# Editing a nanobody against NifU-like protein

The target is NifU-like protein: MSSNADIYHEMIVDYSRNPVNYGKIEDHDVTFHDSNPLCGDSIDIDMKIDDNKVTDIKFHGKGCAICMACSSVLTEITKGKSIEDVRKIEKNDVLSELGLEHLQAVRIKCALLSLKVLKSALYTYIGKHLENSEDVDKLKEEAANLY

The starting nanobody, numbered sequentially along its chain, is: QVQLQESGGGLVQPGGSLRLSCAASGFKSGIAAMYWVRQAPEKGLEWVSTIGSTGDRKYYKDSVKGRFTVSRDNAKNTLYLQMNSLKPEDAAQYYCAKIQFLPTDDGSLEQAIDYRGQGTQVTVSS

Predicted complex (target, then binder):
């Protein structure tokens, strides 16, 4: 049994047992929910936003180990970023953390559910705090083209 | 193109310390989880430590826990491995690496080293 196999198992098991930023934020500024009916994964993301910066973020729900690990990674890289920088988070920012850049499209949907939820939450927040405009339409396009 | 260059190896006495560095370049806007691995003369490649992209998550092989500390400075694109209380069994060529996990037919994942440098030698005399 090689230590490299143990490397993957250790990371995924750790994220599954001790997810980062798992829970709810009672006084959140935005929340969003989505699910993948094909595999049954279900993720909510809550965020606190102050001065256009994500000051706190949590997720909750259920999913496979990849879904939970990617959700943990995503919340960690999102916390502390400005709204503009969160909009720039791309799939490979999450996938490369776990070495998953070569997942086939079917399995990638499990890995990217939380990114879809995050981007949708951002759209919801921006819609509440801007009058609408080309910025809102542009964000809708970004969310629609995620994968 | 991704390039990794390790440095900081050398000869130390048992109980001594070394700090390894790994200069990384060529990662597109993403900062990836990185790995320290080592190869001793009579063994294959052995995992030592993992550090997440932000530097907050750190994992260690049991035999080095409490003696080694991995860290990174993302502004400099550099990884570090602080090795304290070195033992003769720590002597090896040390590499920093990016590892990929590739799907297999049965749905499990196999690991493959995507990139690594040429390594830096750690020798512990006793």
């Amino acid at each position: 049994m090689s230590s490299n196999a143990d490397i993957y198992h250790e990371m995924i098991v750790d994220y599954s047992r001790n997810p980062v930023n798992y829970g709810k934020i009672e006084d959140h500024d935005v929340t969003f929910h989505d699910s993948n009916p094909l595999c049954g994964d279900s993720i909510d993301i809550d965020m606190k936003i102050d001065d256009n910066k994500v000051t706190d973020i949590k997720f909750h729900g259920k999913g496979c180990a990849i879904c939970m690990a990617c959700s943990s990674v995503l919340t960690e890289i999102t916390k502390g970023k400005s709204i503009e920088d969160v909009r720039k988070i791309e799939k490979n920012d999450v996938l490369s953390e776990l070495g998953l850049e070569h997942l086939q499209a079917v399995r990638i949907k499990c890995a990217l559910l939380s990114l879809k939820v995050l981007k949708s939450a951002l759209y919801t927040y921006i819609g509440k705090h801007l009058e609408n405009s080309e910025d809102v339409d542009k964000l809708k396009e970004e969310a629609a083209n995620l994968y | 193109q991704v390039q990794l260059q390790e440095s900081g190896g050398g000869l130390v006495q048992p109980g001594g310390s070394l700090r390894l560095s790994c200069a990384a370049s060529g990662f597109k806007s993403g900062i990836a989880a990185m790995y320290w691995v080592r190869q001793a003369p009579e063994k294959g490649l052995e995992w030592v430590s993992t550090i997440g992209s932000t530097g907050d998550r750190k994992y260690y092989k049991d035999s080095v826990k409490g003696r080694f500390t991995v860290s990174r400075d993302n502004a400099k694109n550099t990884l570090y491995l602080q090795m304290n209380s070195l033992k003769p069994e720590d002597a090896a060529q040390y590499y920093c690496a990016k590892i990929q996990f590739l799907p297999t037919d049965d749905g499990s994942l196999e690991q493959a080293i995507d990139y690594r440098g040429q390594g830096t030698q750690v020798t512990v005399s006793s």

Every structure and effect on binding here comes from computation, not experiment.

## F to G at position 101

How does binding shift, if at all, with this CDR3 edit?

It is predicted to shift downward. The binder's F101 rests against target Y8, L98 and G99 and shares a backbone hydrogen bond with G99. The mutant cannot be placed reliably, probably because glycine gives up the ring that fills this site.

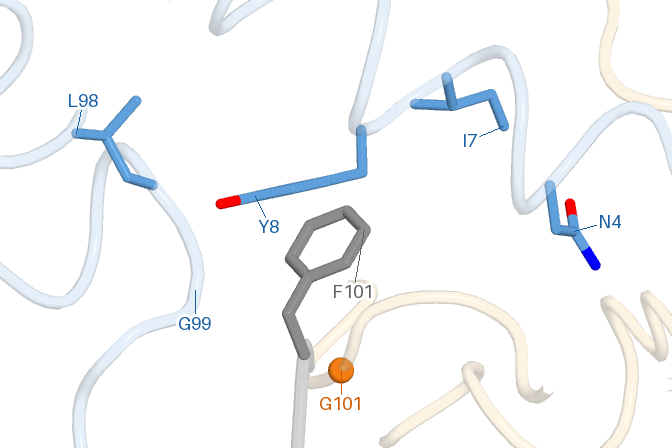
F to G at position 101 is overlaid on the parent pose near target Y8, L98 and G99, with old side chains gray, new ones orange and target residues blue. Here and below, any dashes link polar atoms that lie close in one sampled model; the text counts only contacts that most of the models share.

## Q to P at position 111

Should this CDR3 mutant be considered a downgrade from the parent sequence?

No, it is a large predicted upgrade and becomes the parent sequence. The binder's Q111 touches target A5, whereas P111 meets target I7. A rigid, nonpolar ring may suit this helix while steadying the binder's loop.

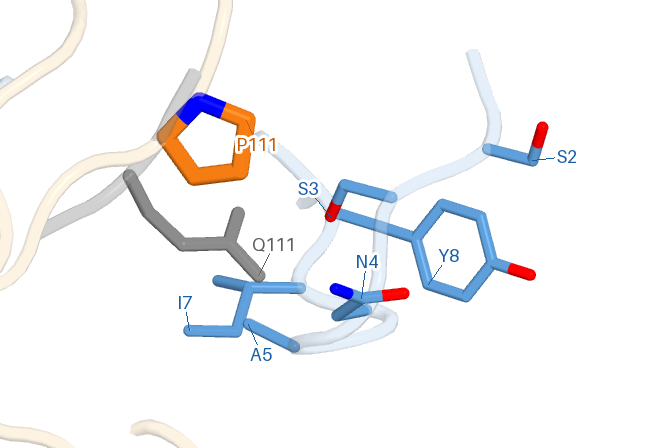
Q to P at position 111 is shown beside target A5, I7 and Y8.

## A to E at position 33 and K to G at position 98

Suppose both edits are introduced. What happens to binding?

It is expected to weaken greatly, so neither is kept. The binder's A33 touches target M11, and its K98 forms a salt bridge with target E101. The mutant has no dependable pose. Putting a charge beside methionine or losing the bridge could each be responsible.

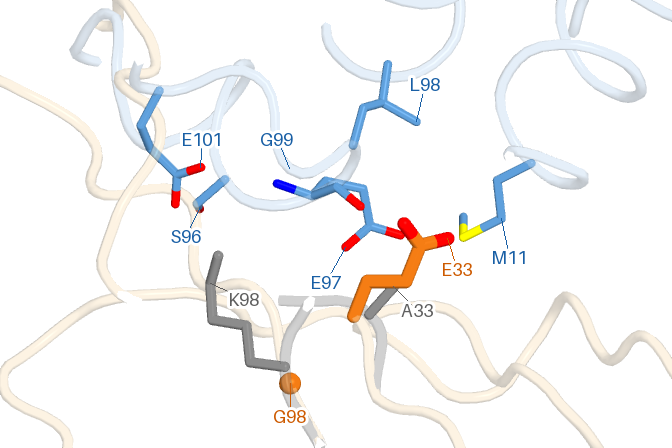
A to E at position 33 and K to G at position 98 are overlaid on the parent pose near target M11, E97 and E101.

## F to T at position 101

What is the binding consequence of this edit?

Predicted binding is reduced, and F101 stays. Threonine keeps the backbone bond to target G99, bonds to the backbone of target L98 and touches target H9 and L100, but loses target Y8. The binder's L102 and P103 also lose contacts. A small polar group seems a poor substitute for the ring.

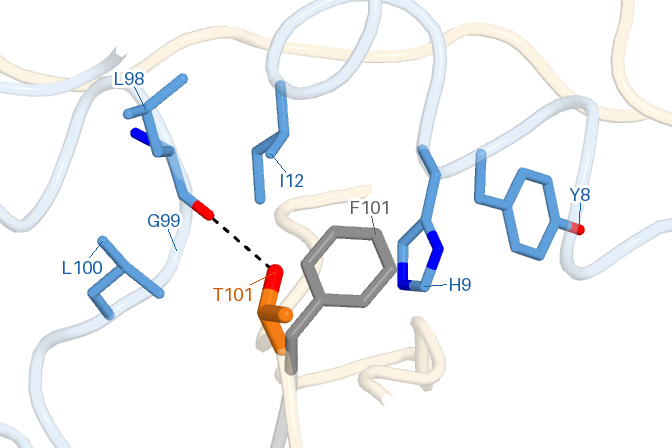
F to T at position 101 is shown among target Y8, H9, L98, G99 and L100.

## R to V at position 57 and I to W at position 99

Is there any binding benefit from this pair?

None: it is a major predicted liability and is dropped. The binder's R57 forms salt bridges with target D14 and E76 and a hydrogen bond with Y15, while its I99 touches target I7. No convincing complex emerges for the mutant. Valine cannot make those polar links and tryptophan may crowd the helix, but their effects cannot be separated.

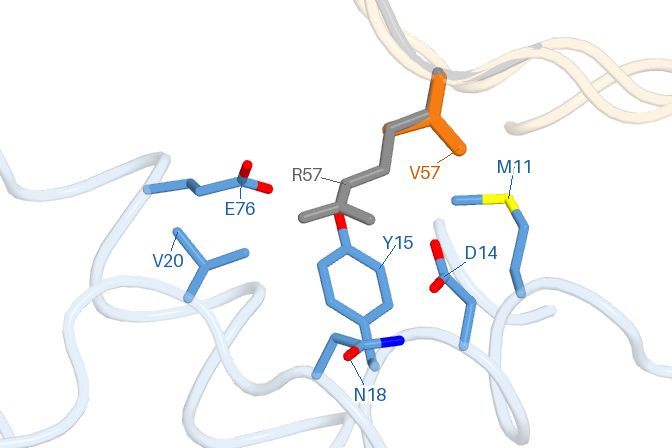
R to V at position 57 is overlaid on the parent pose near target D14, Y15 and E76.

## G to S at position 52 and S to F at position 53

Which way, if either, does binding move with these CDR2 edits?

Computed binding moves upward, and both join the parent sequence. The binder's S52 only grazes the target, and F53 keeps a backbone hydrogen bond to target E97 while losing serine's other bond. Binder I31 gains contact with target I77 and E97, and binder A33 bonds to E97's backbone, although binder R57 loses two polar links. Neither edit can be credited alone.

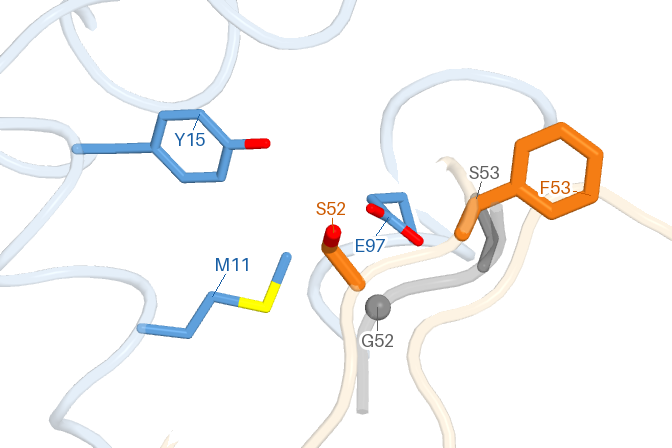
G to S at position 52 and S to F at position 53 are shown with target M11, Y15 and E97.

## F to L at position 53

Is this mutant a step down from the parent sequence?

Yes, it is a predicted downgrade, so F53 stays. The backbone bond to target E97 survives, but binder I31 loses its contact with target I77 and its bonds to S96 and E97. The aromatic ring may help position neighbouring CDR1.

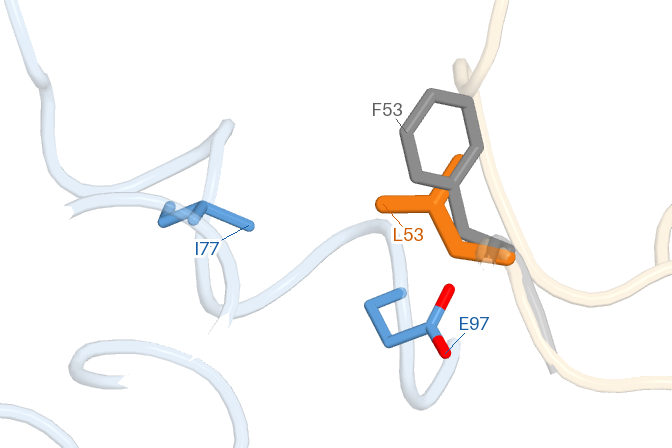
F to L at position 53 is shown beside target I77 and E97.

## F to T at position 101, alongside S52 and F53

Suppose this edit enters the current parent sequence. How does binding respond?

It is predicted to weaken sharply, and F101 again stays. Threonine hydrogen-bonds to target H9 and L98 but abandons Y8, while binder I31 and A33 lose their backbone bonds to target E97. Extra polar links apparently cannot replace aromatic packing.

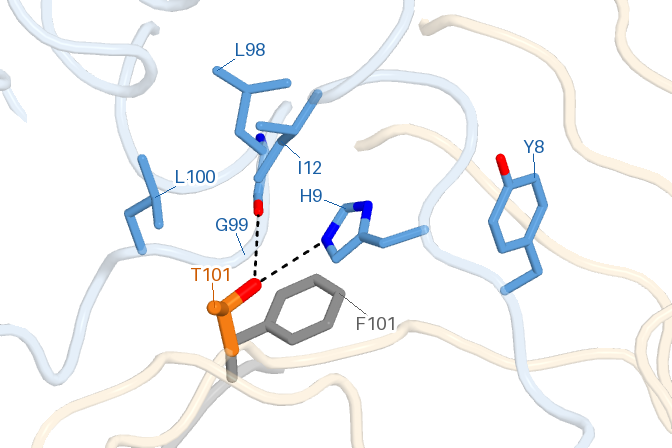
F to T at position 101 is shown with target Y8, H9, I12 and L98.

## P to V at position 111

How would you summarise this edit's effect on binding?

Modelled binding is reduced, so P111 remains. Both side chains lie against target A5 and Y8, so the contacts do not explain the difference. Proline's restraint on the backbone may matter.

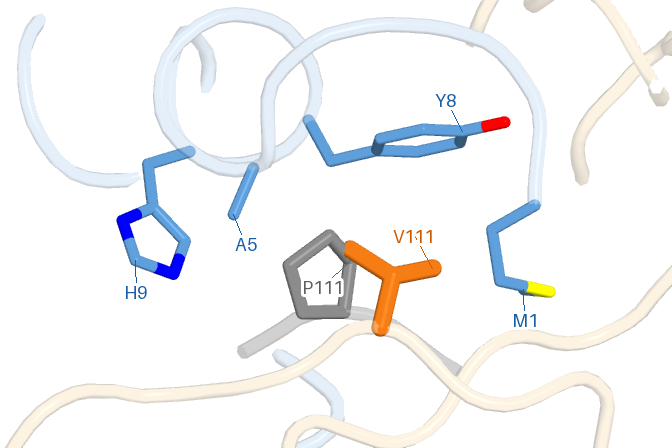
P to V at position 111 is shown near target A5 and Y8.

## R to H at position 57 and P to V at position 111

Does binding gain anything from these edits together?

Neither benefit nor harm is predicted, and the parent sequence stands. The binder's H57 still touches target Y15 but trades links to target D14 and N18 for a hydrogen bond to E76. Binder V111 meets target I7 instead of A5 and Y8. Since V111 alone is unfavorable, histidine may compensate for it.

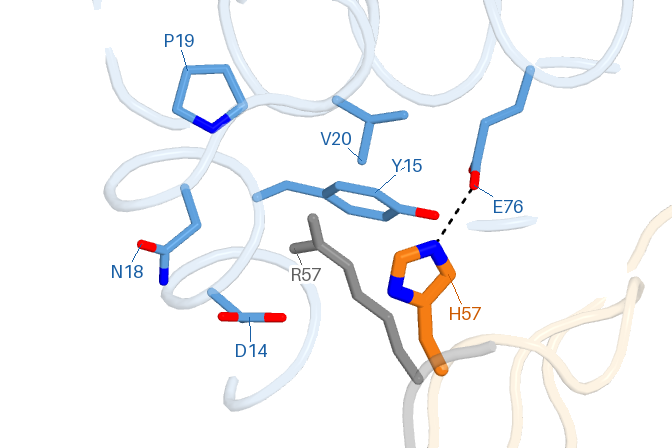
R to H at position 57 is shown with target D14, Y15, N18 and E76.

## S to T at position 108

Does binding shift with this CDR3 edit?

Predicted binding hardly shifts, and the edit is not kept. Neither residue makes lasting contact with the target, so the extra methyl group probably has little to act on.

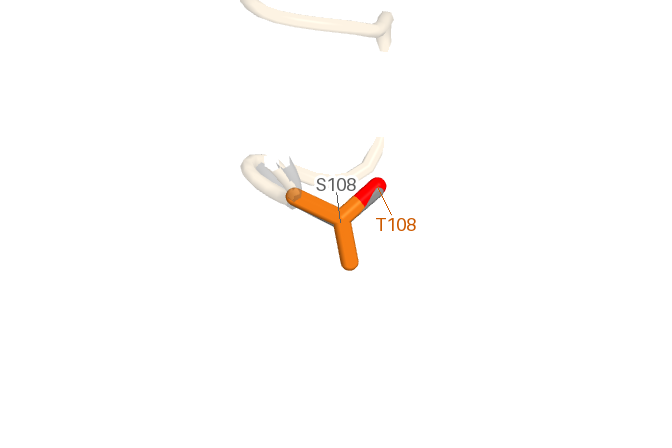
S to T at position 108 is shown with no target residue close enough to draw.

## A to P at position 32

Does this CDR1 mutant count as a downgrade?

No, it is a predicted upgrade and becomes the parent sequence. The binder's A32 only brushes target S96 and E97, whereas P32 settles against E97. Binder S29 gains a hydrogen bond to target D93, and binder F53 reaches target V73 and E76, although binder I31 loses contacts. Proline may favor a better-fitting loop shape.

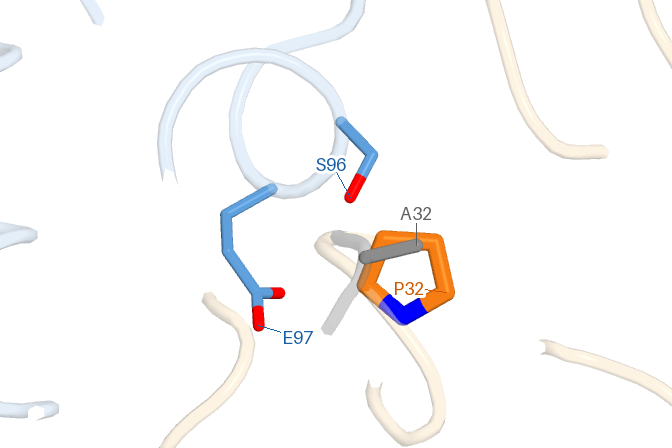
A to P at position 32 is shown beside target S96 and E97.

## A to M at position 33 and R to N at position 57

If both edits are made, what becomes of binding?

It is expected to weaken greatly, and both are discarded. The binder's M33 touches target M11 and L98 but loses the backbone bond to E97. Binder N57 merely skims target D14 and Y15, without arginine's salt bridge, and binder Y35, W47 and I99 lose target Y8. Added bulk, lost charge or both may unseat the nanobody.

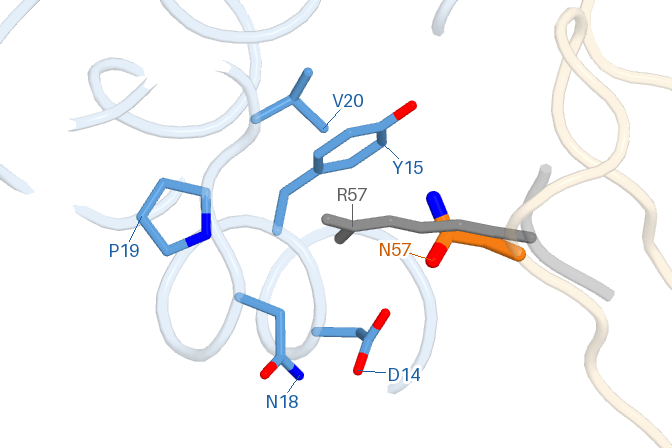
R to N at position 57 is shown near target D14, Y15 and N18.

## A to L at position 33 and F to Y at position 53

What do these edits mean for binding?

Predicted binding is greatly reduced, so neither is kept. The binder's L33 still touches target M11 but loses the backbone bond to E97. Binder Y53 retains target I77 and E97 but not V73 and E76. Crowding at position 33 is plausible, though tyrosine's hydroxyl could also contribute.

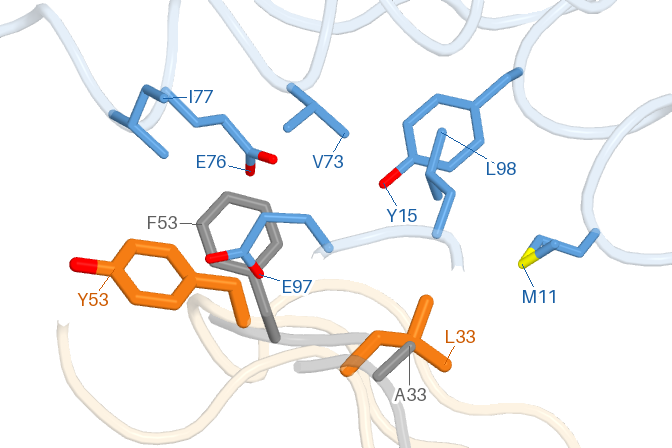
A to L at position 33 and F to Y at position 53 are shown with target M11, V73, E76, I77 and E97.

## I to R at position 31

Does this CDR1 edit bring any binding benefit?

No, it is a predicted liability, and I31 stays. Both residues make only glancing contact with target E97, and arginine forms no salt bridge. The contacts leave the decline unexplained.

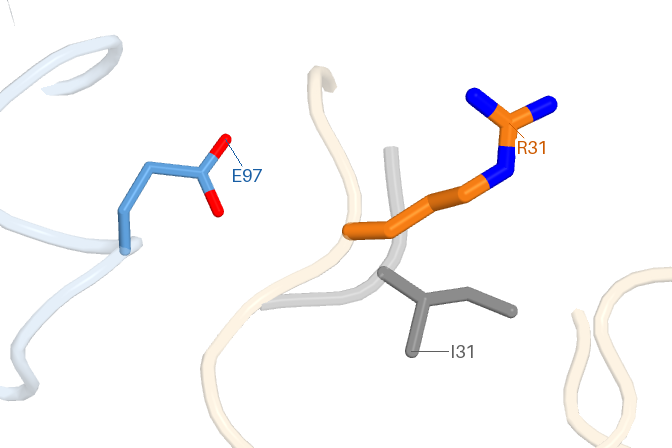
I to R at position 31 is shown beside target E97.

## T to V at position 54 and L to F at position 102

How, if at all, does this pair move binding?

Computed binding moves downward, and the parent sequence is unchanged. Binder position 54 scarcely reaches target E76 either way. The binder's L102 leans on target H102, whereas F102 finds no stable partner. That loss may matter, but contacts also rearrange in CDR1 and CDR2, and neither edit is tested alone.

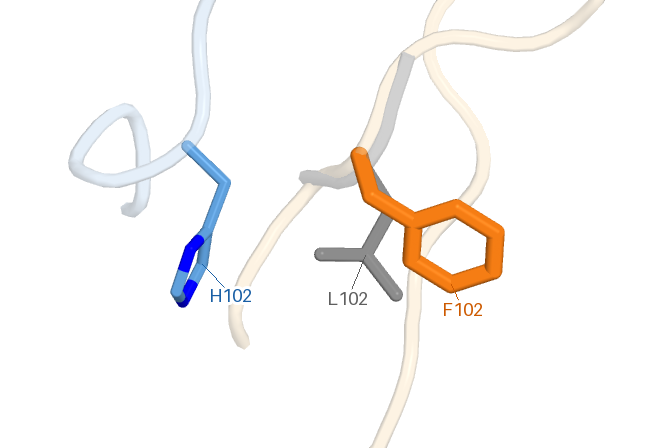
L to F at position 102 is shown beside target H102.

## What the target wants from a binder

The best design carries P32, S52, F53 and P111 and is predicted to bind far better than the start: QVQLQESGGGLVQPGGSLRLSCAASGFKSGIPAMYWVRQAPEKGLEWVSTISFTGDRKYYKDSVKGRFTVSRDNAKNTLYLQMNSLKPEDAAQYYCAKIQFLPTDDGSLEPAIDYRGQGTQVTVSS

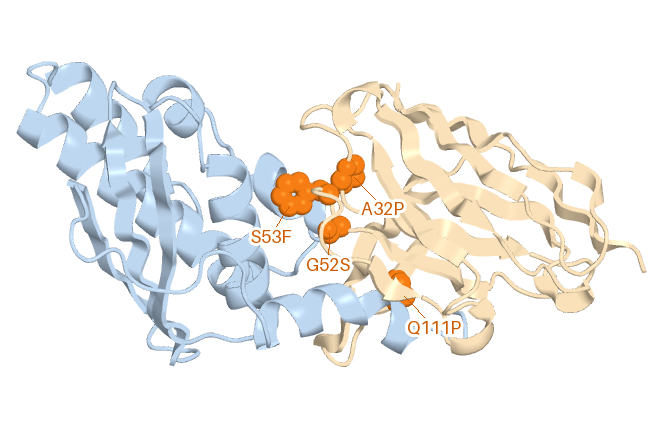
The final complex shows the target in pale blue and the binder in pale orange, with side chains that differ from the start as orange spheres.

The predictions favor nonpolar packing on the target's N-terminal helix. Binder F101 supplies an aromatic ring against target Y8, H9 and I12, and binder P111 a rigid one against A5 and Y8, supported by the binder's W47 and I99. Around target E97, they favor proline at binder position 32, a small alanine at 33 and phenylalanine at 53, accompanied by S52.

The favored design also pairs binder R57 with target D14, binder K98 with target E101 and binder L102 with target H102. These positions are changed only in double mutants, so their requirements are less certain, and histidine appears workable at 57.

The predictions argue against glycine or threonine at binder position 101, leucine at 53, arginine at 31 and valine alone at 111. Larger residues at 33, and valine or asparagine at 57, also look risky, though that evidence comes only from paired edits.